# Nanobody design against a LytR/AlgR family response regulator

The target is a LytR/AlgR family response regulator transcription factor from Bacteroidota, possibly a single domain of it.

Target sequence: MSDILYIEGLKDYVIIYLVTQKVITLMNIKTIHDLLPKSFFVRVSKSYIINVNNIDSVDNNTVYIGENEIPIGNVYRDHFFNEFVTRKILSK

Starting nanobody (VHH), numbered sequentially along the chain rather than by an antibody scheme: QVQLQESGGGLVQPGGSLRLSCAASGDNFNLYVMGWYRQAPGHQRELVAVKTAGDATIYTESVKGRFTISRDNARKMVYLQMNSLKPEDTAVYYCNAELGPQFRRPGVPYDYWGQGTQVTVSS

Backbone model:
Amino acid sequence: MSDILYIEGLKDYVIIYLVTQKVITLMNIKTIHDLLPKSFFVRVSKSYIINVNNIDSVDNNTVYIGENEIPIGNVYRDHFFNEFVTRKILSK
Amino acid sequence: QVQLQESGGGLVQPGGSLRLSCAASGDNFNLYVMGWYRQAPGHQRELVAVKTAGDATIYTESVKGRFTISRDNARKMVYLQMNSLKPEDTAVYYCNAELGPQFRRPGVPYDYWGQGTQVTVSS
Repeated sequence: MSDILYIEGLKDYVIIYLVTQKVITLMNIKTIHDLLPKSFFVRVSKSYIINVNNIDSVDNNTVYIGENEIPIGNVYRDHFFNEFVTRKILSK
Repeated sequence: QVQLQESGGGLVQPGGSLRLSCAASGDNFNLYVMGWYRQAPGHQRELVAVKTAGDATIYTESVKGRFTISRDNARKMVYLQMNSLKPEDTAVYYCNAELGPQFRRPGVPYDYWGQGTQVTVSS
């Protein structure tokens, strides 16, 4: 699970971005999110799930994971920041 | 702005083979996930195979071990090698290019389709 950086949803499949490779699986983003630990994997938009343990930094609209800039959707913003703040508090 | 042109369809006997080709035009070919889809009469269009610019690939279960997707990024070509064809593979096969979500812009198309090529497997 820590090897997963983020997940990108396309039509009827997702691309799972790992540290060293990409993997495609035939499911939609909602389905794969349901199979993952919700404490680590937070949906940040219609197209993206991120692993909070691999976040480098966050601004108002973007999650940074390595060189990747992952946009935060308006509808997902409050949930994401609540989960991110909770994770930071518990991890200290 | 991608245009896709399929070729290589035809009539083949069960157990036979065909190779489909898809020529793409336009810029940024490497930013697209390329794929083959098929549609039989009375059915929804279904994913057959998709491939990123790199090694990531997936097949629908019914074609695993029989079909192989490949792409030539320099020539902007996508191929589908279809072996051990069955009558249930009969369909129109469509080439597809889908731009990754991080590169999409509001109001700009990001999902492109060819016109399709007919594959008929008859006993």

All structures and outcomes here are computed from models of the binding interface, not measured.

## The margins of CDR2 and CDR3

Round 1 makes the swap G100H in the binder's CDR3, and it is predicted to be severely damaging. Gly100 only grazes the target's Glu8, and with histidine there the complex cannot be modelled with confidence. Glycine takes little room and allows backbone angles that other residues resist, so the loop may need either property. The starting design remains the current lead.

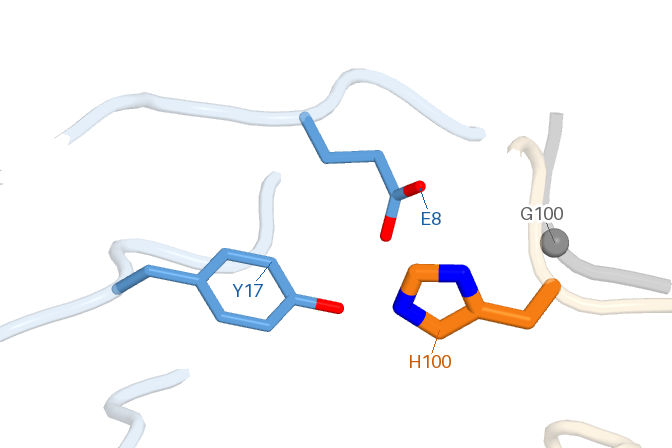
G100H laid onto the earlier pose near target Glu8 and Tyr17, with the old side chain in gray, the new one in orange and target residues in blue. Throughout, dashed lines are the polar contacts of just the one model drawn; the text goes by what most predictions agree on, which may be fewer bonds.

In round 2, Y59M in CDR2 is computed to be strongly unfavorable. The binder's Tyr59 makes only marginal contact with the target's Leu26, yet the methionine variant has no reliable placement on the target. So faint a contact does not explain the loss; the aromatic ring may instead support the nanobody's own structure.

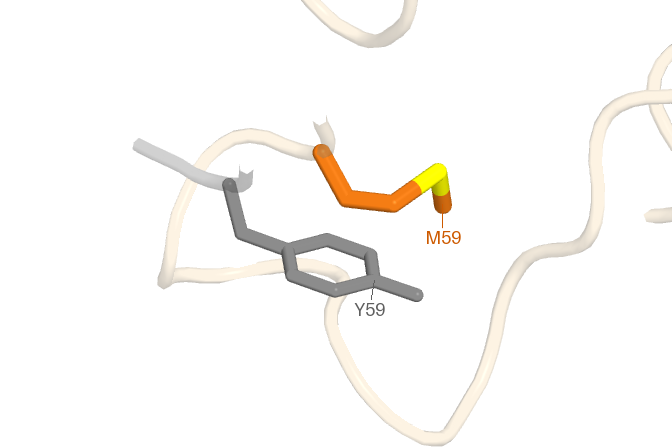
Y59M in close-up, with no target residue near enough to be drawn.

With L99K, in round 3, the nanobody is predicted to bind far worse. Leu99 in CDR3 just brushes the target's Leu10, and the lysine variant yields no trustworthy complex. A positive charge may be unwelcome in place of a hydrophobic residue that could be helping to shape the loop.

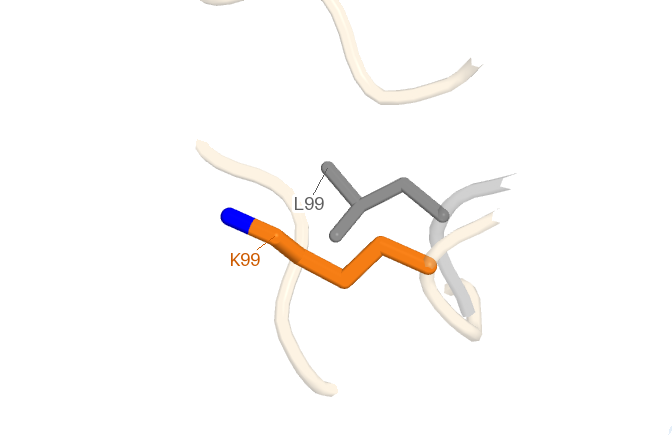
L99K in close-up, where no target residue lies within drawing range.

Round 4 tries T52R in CDR2, which is also predicted to be highly damaging. The binder's Thr52 sits at the fringe of the target's Ile15 and Ile24, and arginine leaves the docking uncertain. A long, positive side chain plausibly fits poorly beside these hydrophobic residues, especially with the target's Lys22 in the same area.

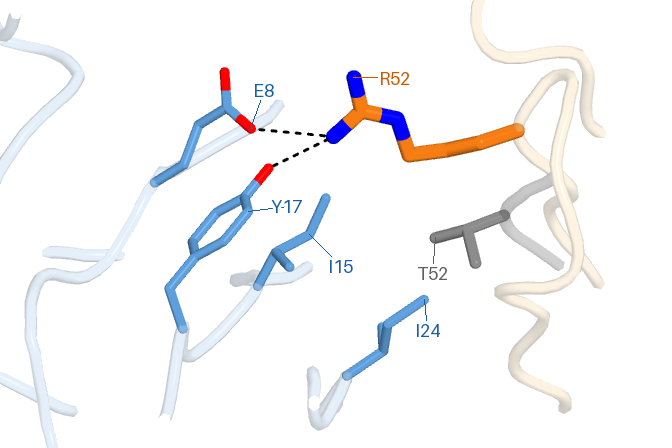
T52R beside target Glu8, Ile15, Tyr17 and Ile24.

A56L, the CDR2 swap of round 5, is predicted to be tolerated, with no real gain. Leucine rests against the target's Lys22 and Ile24 just as alanine does. Elsewhere, binder Ile58 reaches target Thr25 and binder Gln102 adds a hydrogen bond to target Tyr48, but binder Val33 and Val50 lose touch with target Leu10 and Ile24, respectively. The extra bulk seems to redistribute contacts without improving the fit, and the current lead keeps Ala56.

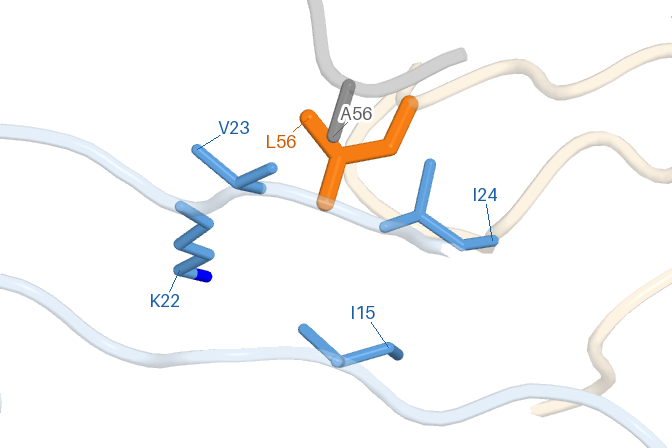
A56L next to target Ile15, Lys22, Val23 and Ile24.

## CDR3 against the target's Glu8, Leu10, Lys11 and Tyr48

Round 6 introduces P101F, computed to be very unfavorable. The binder's Pro101 nestles among the target's Glu8, Leu10, Ser47 and Tyr48, whereas the phenylalanine variant finds no dependable binding mode. Proline is compact and restrains the backbone, so a large aromatic replacement could both crowd the site and loosen the loop.

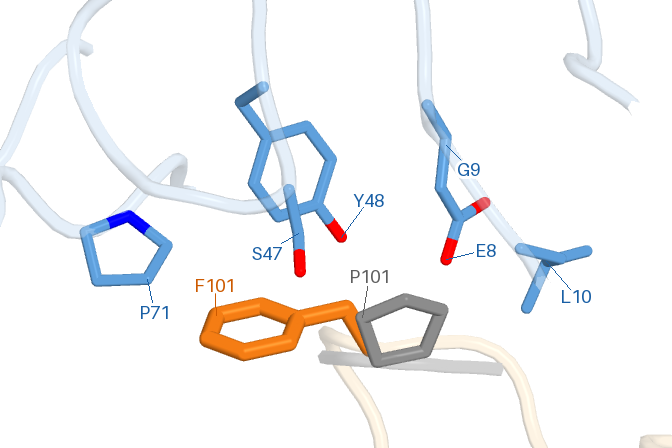
P101F among target Glu8, Gly9, Leu10, Ser47, Tyr48 and Pro71.

In round 7, G100V is predicted to bind much worse. Glycine's light contact with the target's Glu8 again gives way to a complex that cannot be placed confidently. Histidine and valine differ greatly in shape and polarity, so their shared outcome suggests that this point in the binder's loop needs glycine's small size or backbone freedom.

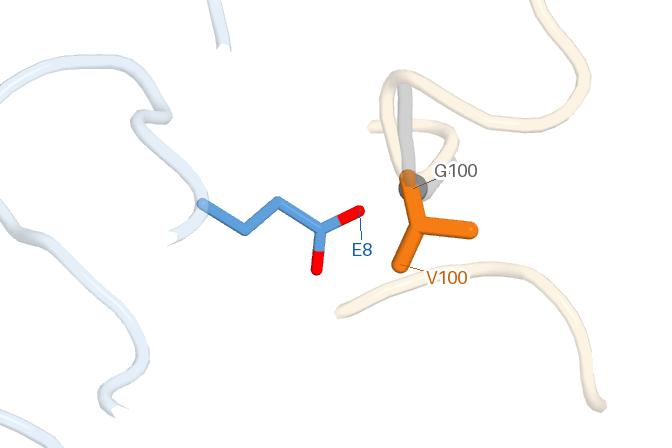
G100V near target Glu8.

The pair L99F/R104S, in round 8, is predicted to be badly damaging. Both original CDR3 residues only skim the target's Leu10, and the double variant has no credible pose. One swap adds aromatic bulk while the other removes a long, charged side chain. Either might disturb the loop, and their effects cannot be separated here.

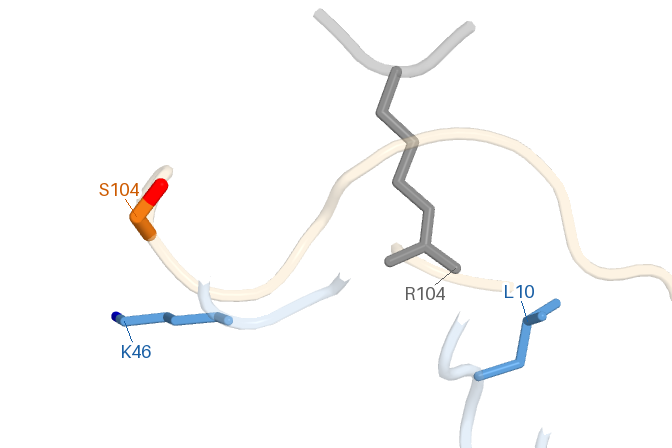
R104S laid onto the earlier pose, near target Leu10 and Lys46.

Round 9 combines E98I/P101I, and the result is computed to be heavily unfavorable. The binder's Glu98 lies against the target's Leu10 and Lys11, forming a salt bridge with the lysine and a hydrogen bond to its backbone. An isoleucine side chain can make neither polar interaction, and the other swap removes the proline seated between target Leu10 and Tyr48. No convincing complex emerges. Both losses are plausible causes, but neither is isolated.

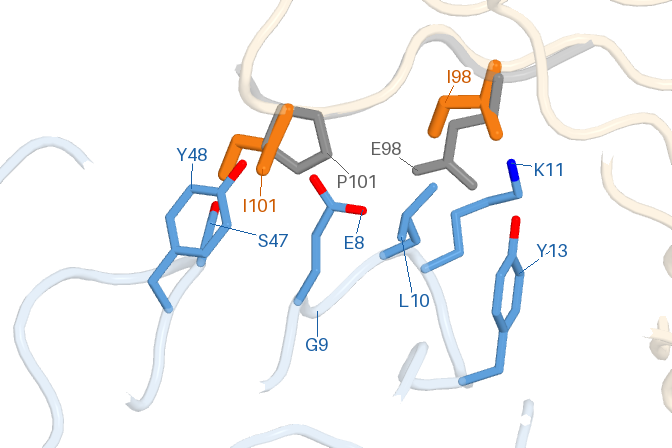
E98I/P101I laid onto the earlier pose, with target Glu8, Gly9, Leu10, Lys11, Tyr13, Ser47 and Tyr48.

Q102R, in round 10, is predicted to be advantageous. The binder's Gln102 lies against the target's Tyr48 and hydrogen-bonds to it through its own backbone. Arginine keeps both interactions and adds a salt bridge to target Glu8, a hydrogen bond to Tyr6 and contact with Pro71. A long, positive side chain appears to suit this mixture of rings and acidic charge.

Farther away, the binder's framework Tyr37 gains hydrogen bonds to target Lys11 and Asp12, and binder Asp111 settles against that lysine. The Q102R variant becomes the current lead.

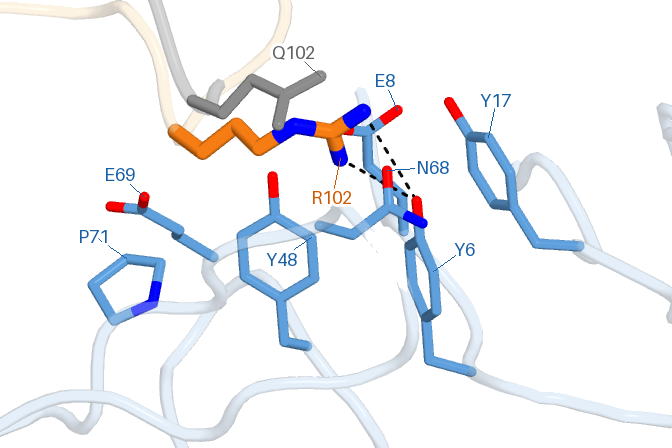
Q102R with target Tyr6, Glu8, Tyr17, Tyr48, Asn68, Glu69 and Pro71.

Round 11 tests N96Q in CDR3, which is predicted to be tolerated and leaves the design about level. The binder's Asn96 hydrogen-bonds to the target's Lys11, while the longer glutamine makes no lasting target contact. Binder Tyr37 also loses its hold on Lys11, binder Arg45 comes close to that like charge, and binder Val50 parts from target Ile24. These changes would suggest a penalty, so the contacts do not explain the neutral result. Asn96 is retained.

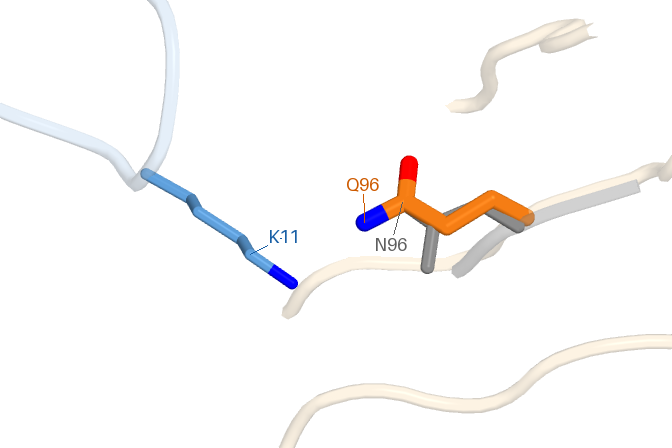
N96Q beside target Lys11.

## CDR2 along the target's Lys22 to Leu26

In round 12, T52D is computed to be favorable. Where the binder's threonine only grazes target Ile15 and Ile24, aspartate forms a salt bridge with target Lys22. Binder Arg102 also picks up another hydrogen bond to target Tyr48. Together with the predicted damage from arginine at position 52, this suggests that the site prefers a short, negative side chain that complements the lysine. T52D joins Q102R in the current lead.

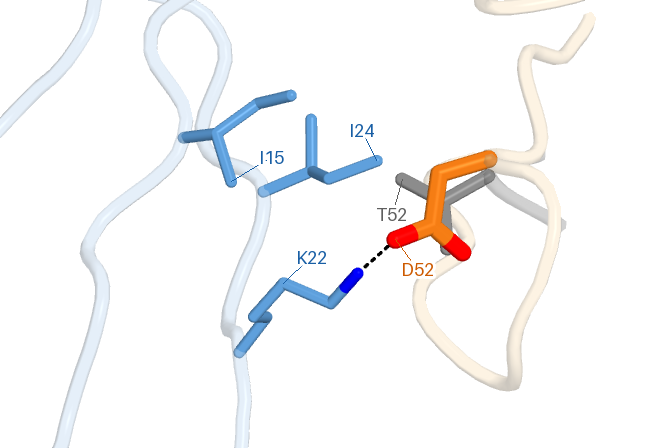
T52D near target Ile15, Lys22 and Ile24.

With I58L/F103Y, in round 13, the design is predicted to bind better. Ile58 in CDR2 contacts the target's Ile24 and Leu26, and leucine extends that coverage to Tyr13 and Thr25. Its branch lies farther from the backbone, which may help it spread over this largely hydrophobic patch. At CDR3 position 103, neither phenylalanine nor tyrosine has a steady target contact.

The gain comes despite binder Leu47 leaving target Leu26, and binder Asn96 and Asp111 losing a hydrogen bond and close packing, respectively, with target Lys11. Leu58 offers the more visible explanation, but an indirect effect of Tyr103 cannot be excluded. Both swaps enter the current lead.

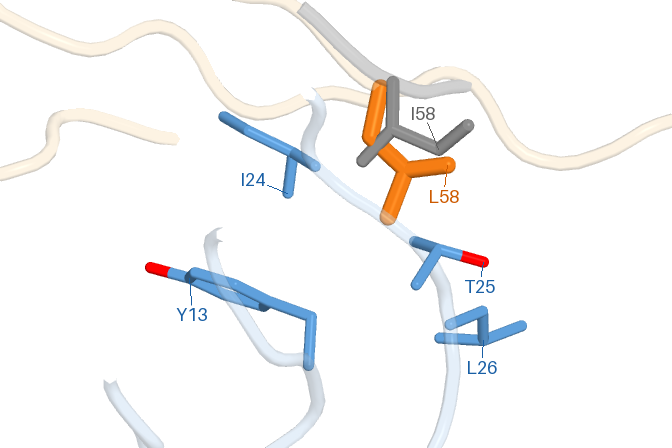
I58L against target Tyr13, Ile24, Thr25 and Leu26.

## Binder position 102 and the valines facing target Tyr13

Round 14 pairs V50I/R102V, and is computed to be unfavorable. Ile50 in CDR2 touches the same target residues as valine, Tyr13 and Ile24. Val102 keeps the backbone hydrogen bond to target Tyr48 and the contacts with Tyr48 and Pro71, but gives up arginine's salt bridge to Glu8 and its side-chain hydrogen bonds to Tyr6 and Tyr48.

Binder Asn96, Glu98 and Trp113 gain interactions around target Lys11 and Tyr13, while binder Tyr37 loses its bond to target Asp12 and Leu58 slips off Tyr13. The shorter, uncharged residue at 102 could be responsible, as could crowding at 50. Neither swap is kept.

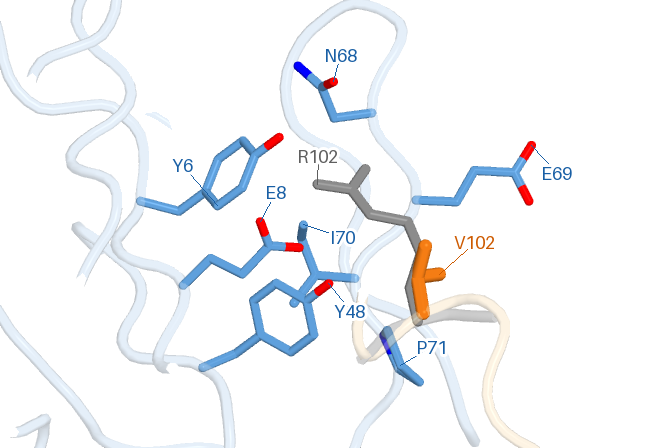
R102V with target Tyr6, Glu8, Tyr48, Asn68, Glu69, Ile70 and Pro71.

V33A/R102K, in round 15, is predicted to bind worse. Val33 in CDR1 sits snugly against the target's Leu10 and Tyr13, which the smaller alanine hardly reaches. Lys102 in this model makes only glancing contact with target Tyr6, Glu8, Tyr48 and Asn68, and binder Val50 loses target Ile24. Gains by binder Tyr37, Leu47 and Asn96, at target Asp12, Leu26 and Lys11 respectively, evidently do not compensate. This round alone cannot say which swap is costly, and the current lead is unchanged.

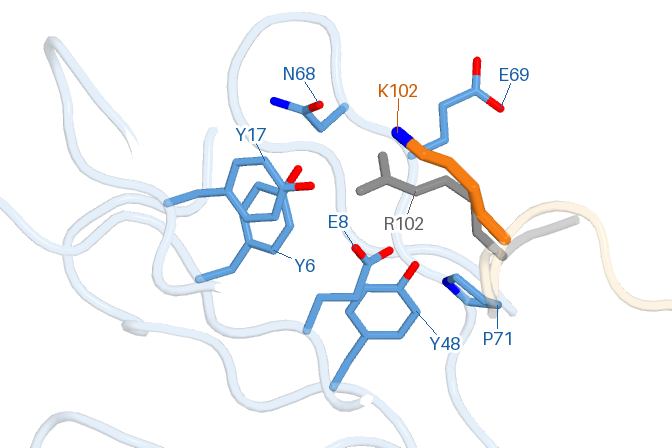
R102K near target Tyr6, Glu8, Tyr17, Tyr48, Asn68, Glu69 and Pro71.

Round 16 makes R102K alone, which is predicted to be tolerated, with essentially no change. Lysine keeps the backbone hydrogen bond to target Tyr48 and lies against Tyr48 and Pro71, though it lacks arginine's salt bridge and side-chain hydrogen bonds. Those particular bonds therefore seem dispensable, and length or overall positive charge may matter more. The result also points to V33A, alone or in combination with lysine, as the source of the loss in round 15. Arg102 stays.

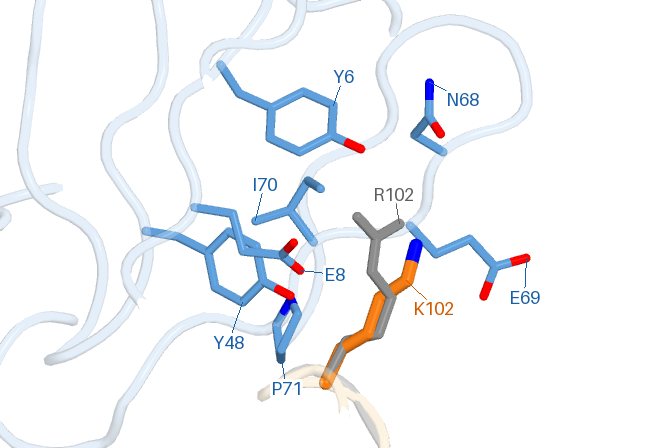
R102K with target Tyr6, Glu8, Tyr48, Asn68, Glu69, Ile70 and Pro71.

## The assembled interface

The best design overall is the one from round 13, carrying T52D/I58L/Q102R/F103Y. It is predicted to bind far better than the starting nanobody, and its interface is modelled with confidence.

Final sequence: QVQLQESGGGLVQPGGSLRLSCAASGDNFNLYVMGWYRQAPGHQRELVAVKDAGDATLYTESVKGRFTISRDNARKMVYLQMNSLKPEDTAVYYCNAELGPRYRRPGVPYDYWGQGTQVTVSS

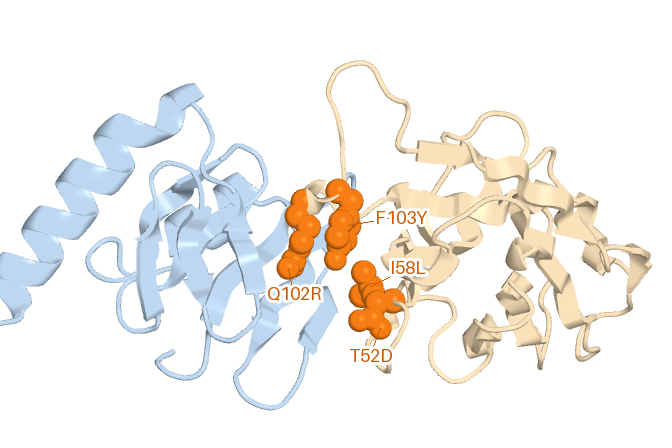
The whole final complex, with the target in pale blue, the binder in pale orange and the side chains that differ from the start as orange spheres.

## What the target wants

The predictions favor hydrophobic cover over the target's Leu10, Tyr13, Ile24 and Leu26, supplied by binder Val33, Leu47, Val50, Ala56 and Leu58. Shrinking Val33 appears costly, and enlarging Ala56 brings no gain. Leu58 is supported only in combination with Tyr103.

Around that patch, the models favor complementary charge. A short acidic residue at binder position 52 meets target Lys22. Binder Glu98 pairs with target Lys11, while framework Tyr37 hydrogen-bonds to Lys11 and Asp12. Position 102 does best with a long, positive side chain, arginine or lysine, lying against target Tyr48 and Pro71 near Glu8.

The predictions also favor leaving binder Gly100 and Pro101 intact, and avoiding a positive charge at 52 or 99, methionine at 59, and the paired swaps tried at 99 and 104 or at 98 and 101. Tyr59, Leu99 and Gly100 hardly touch the target, yet replacing them is computed to be very damaging, so light contact does not mean that a position is free to change.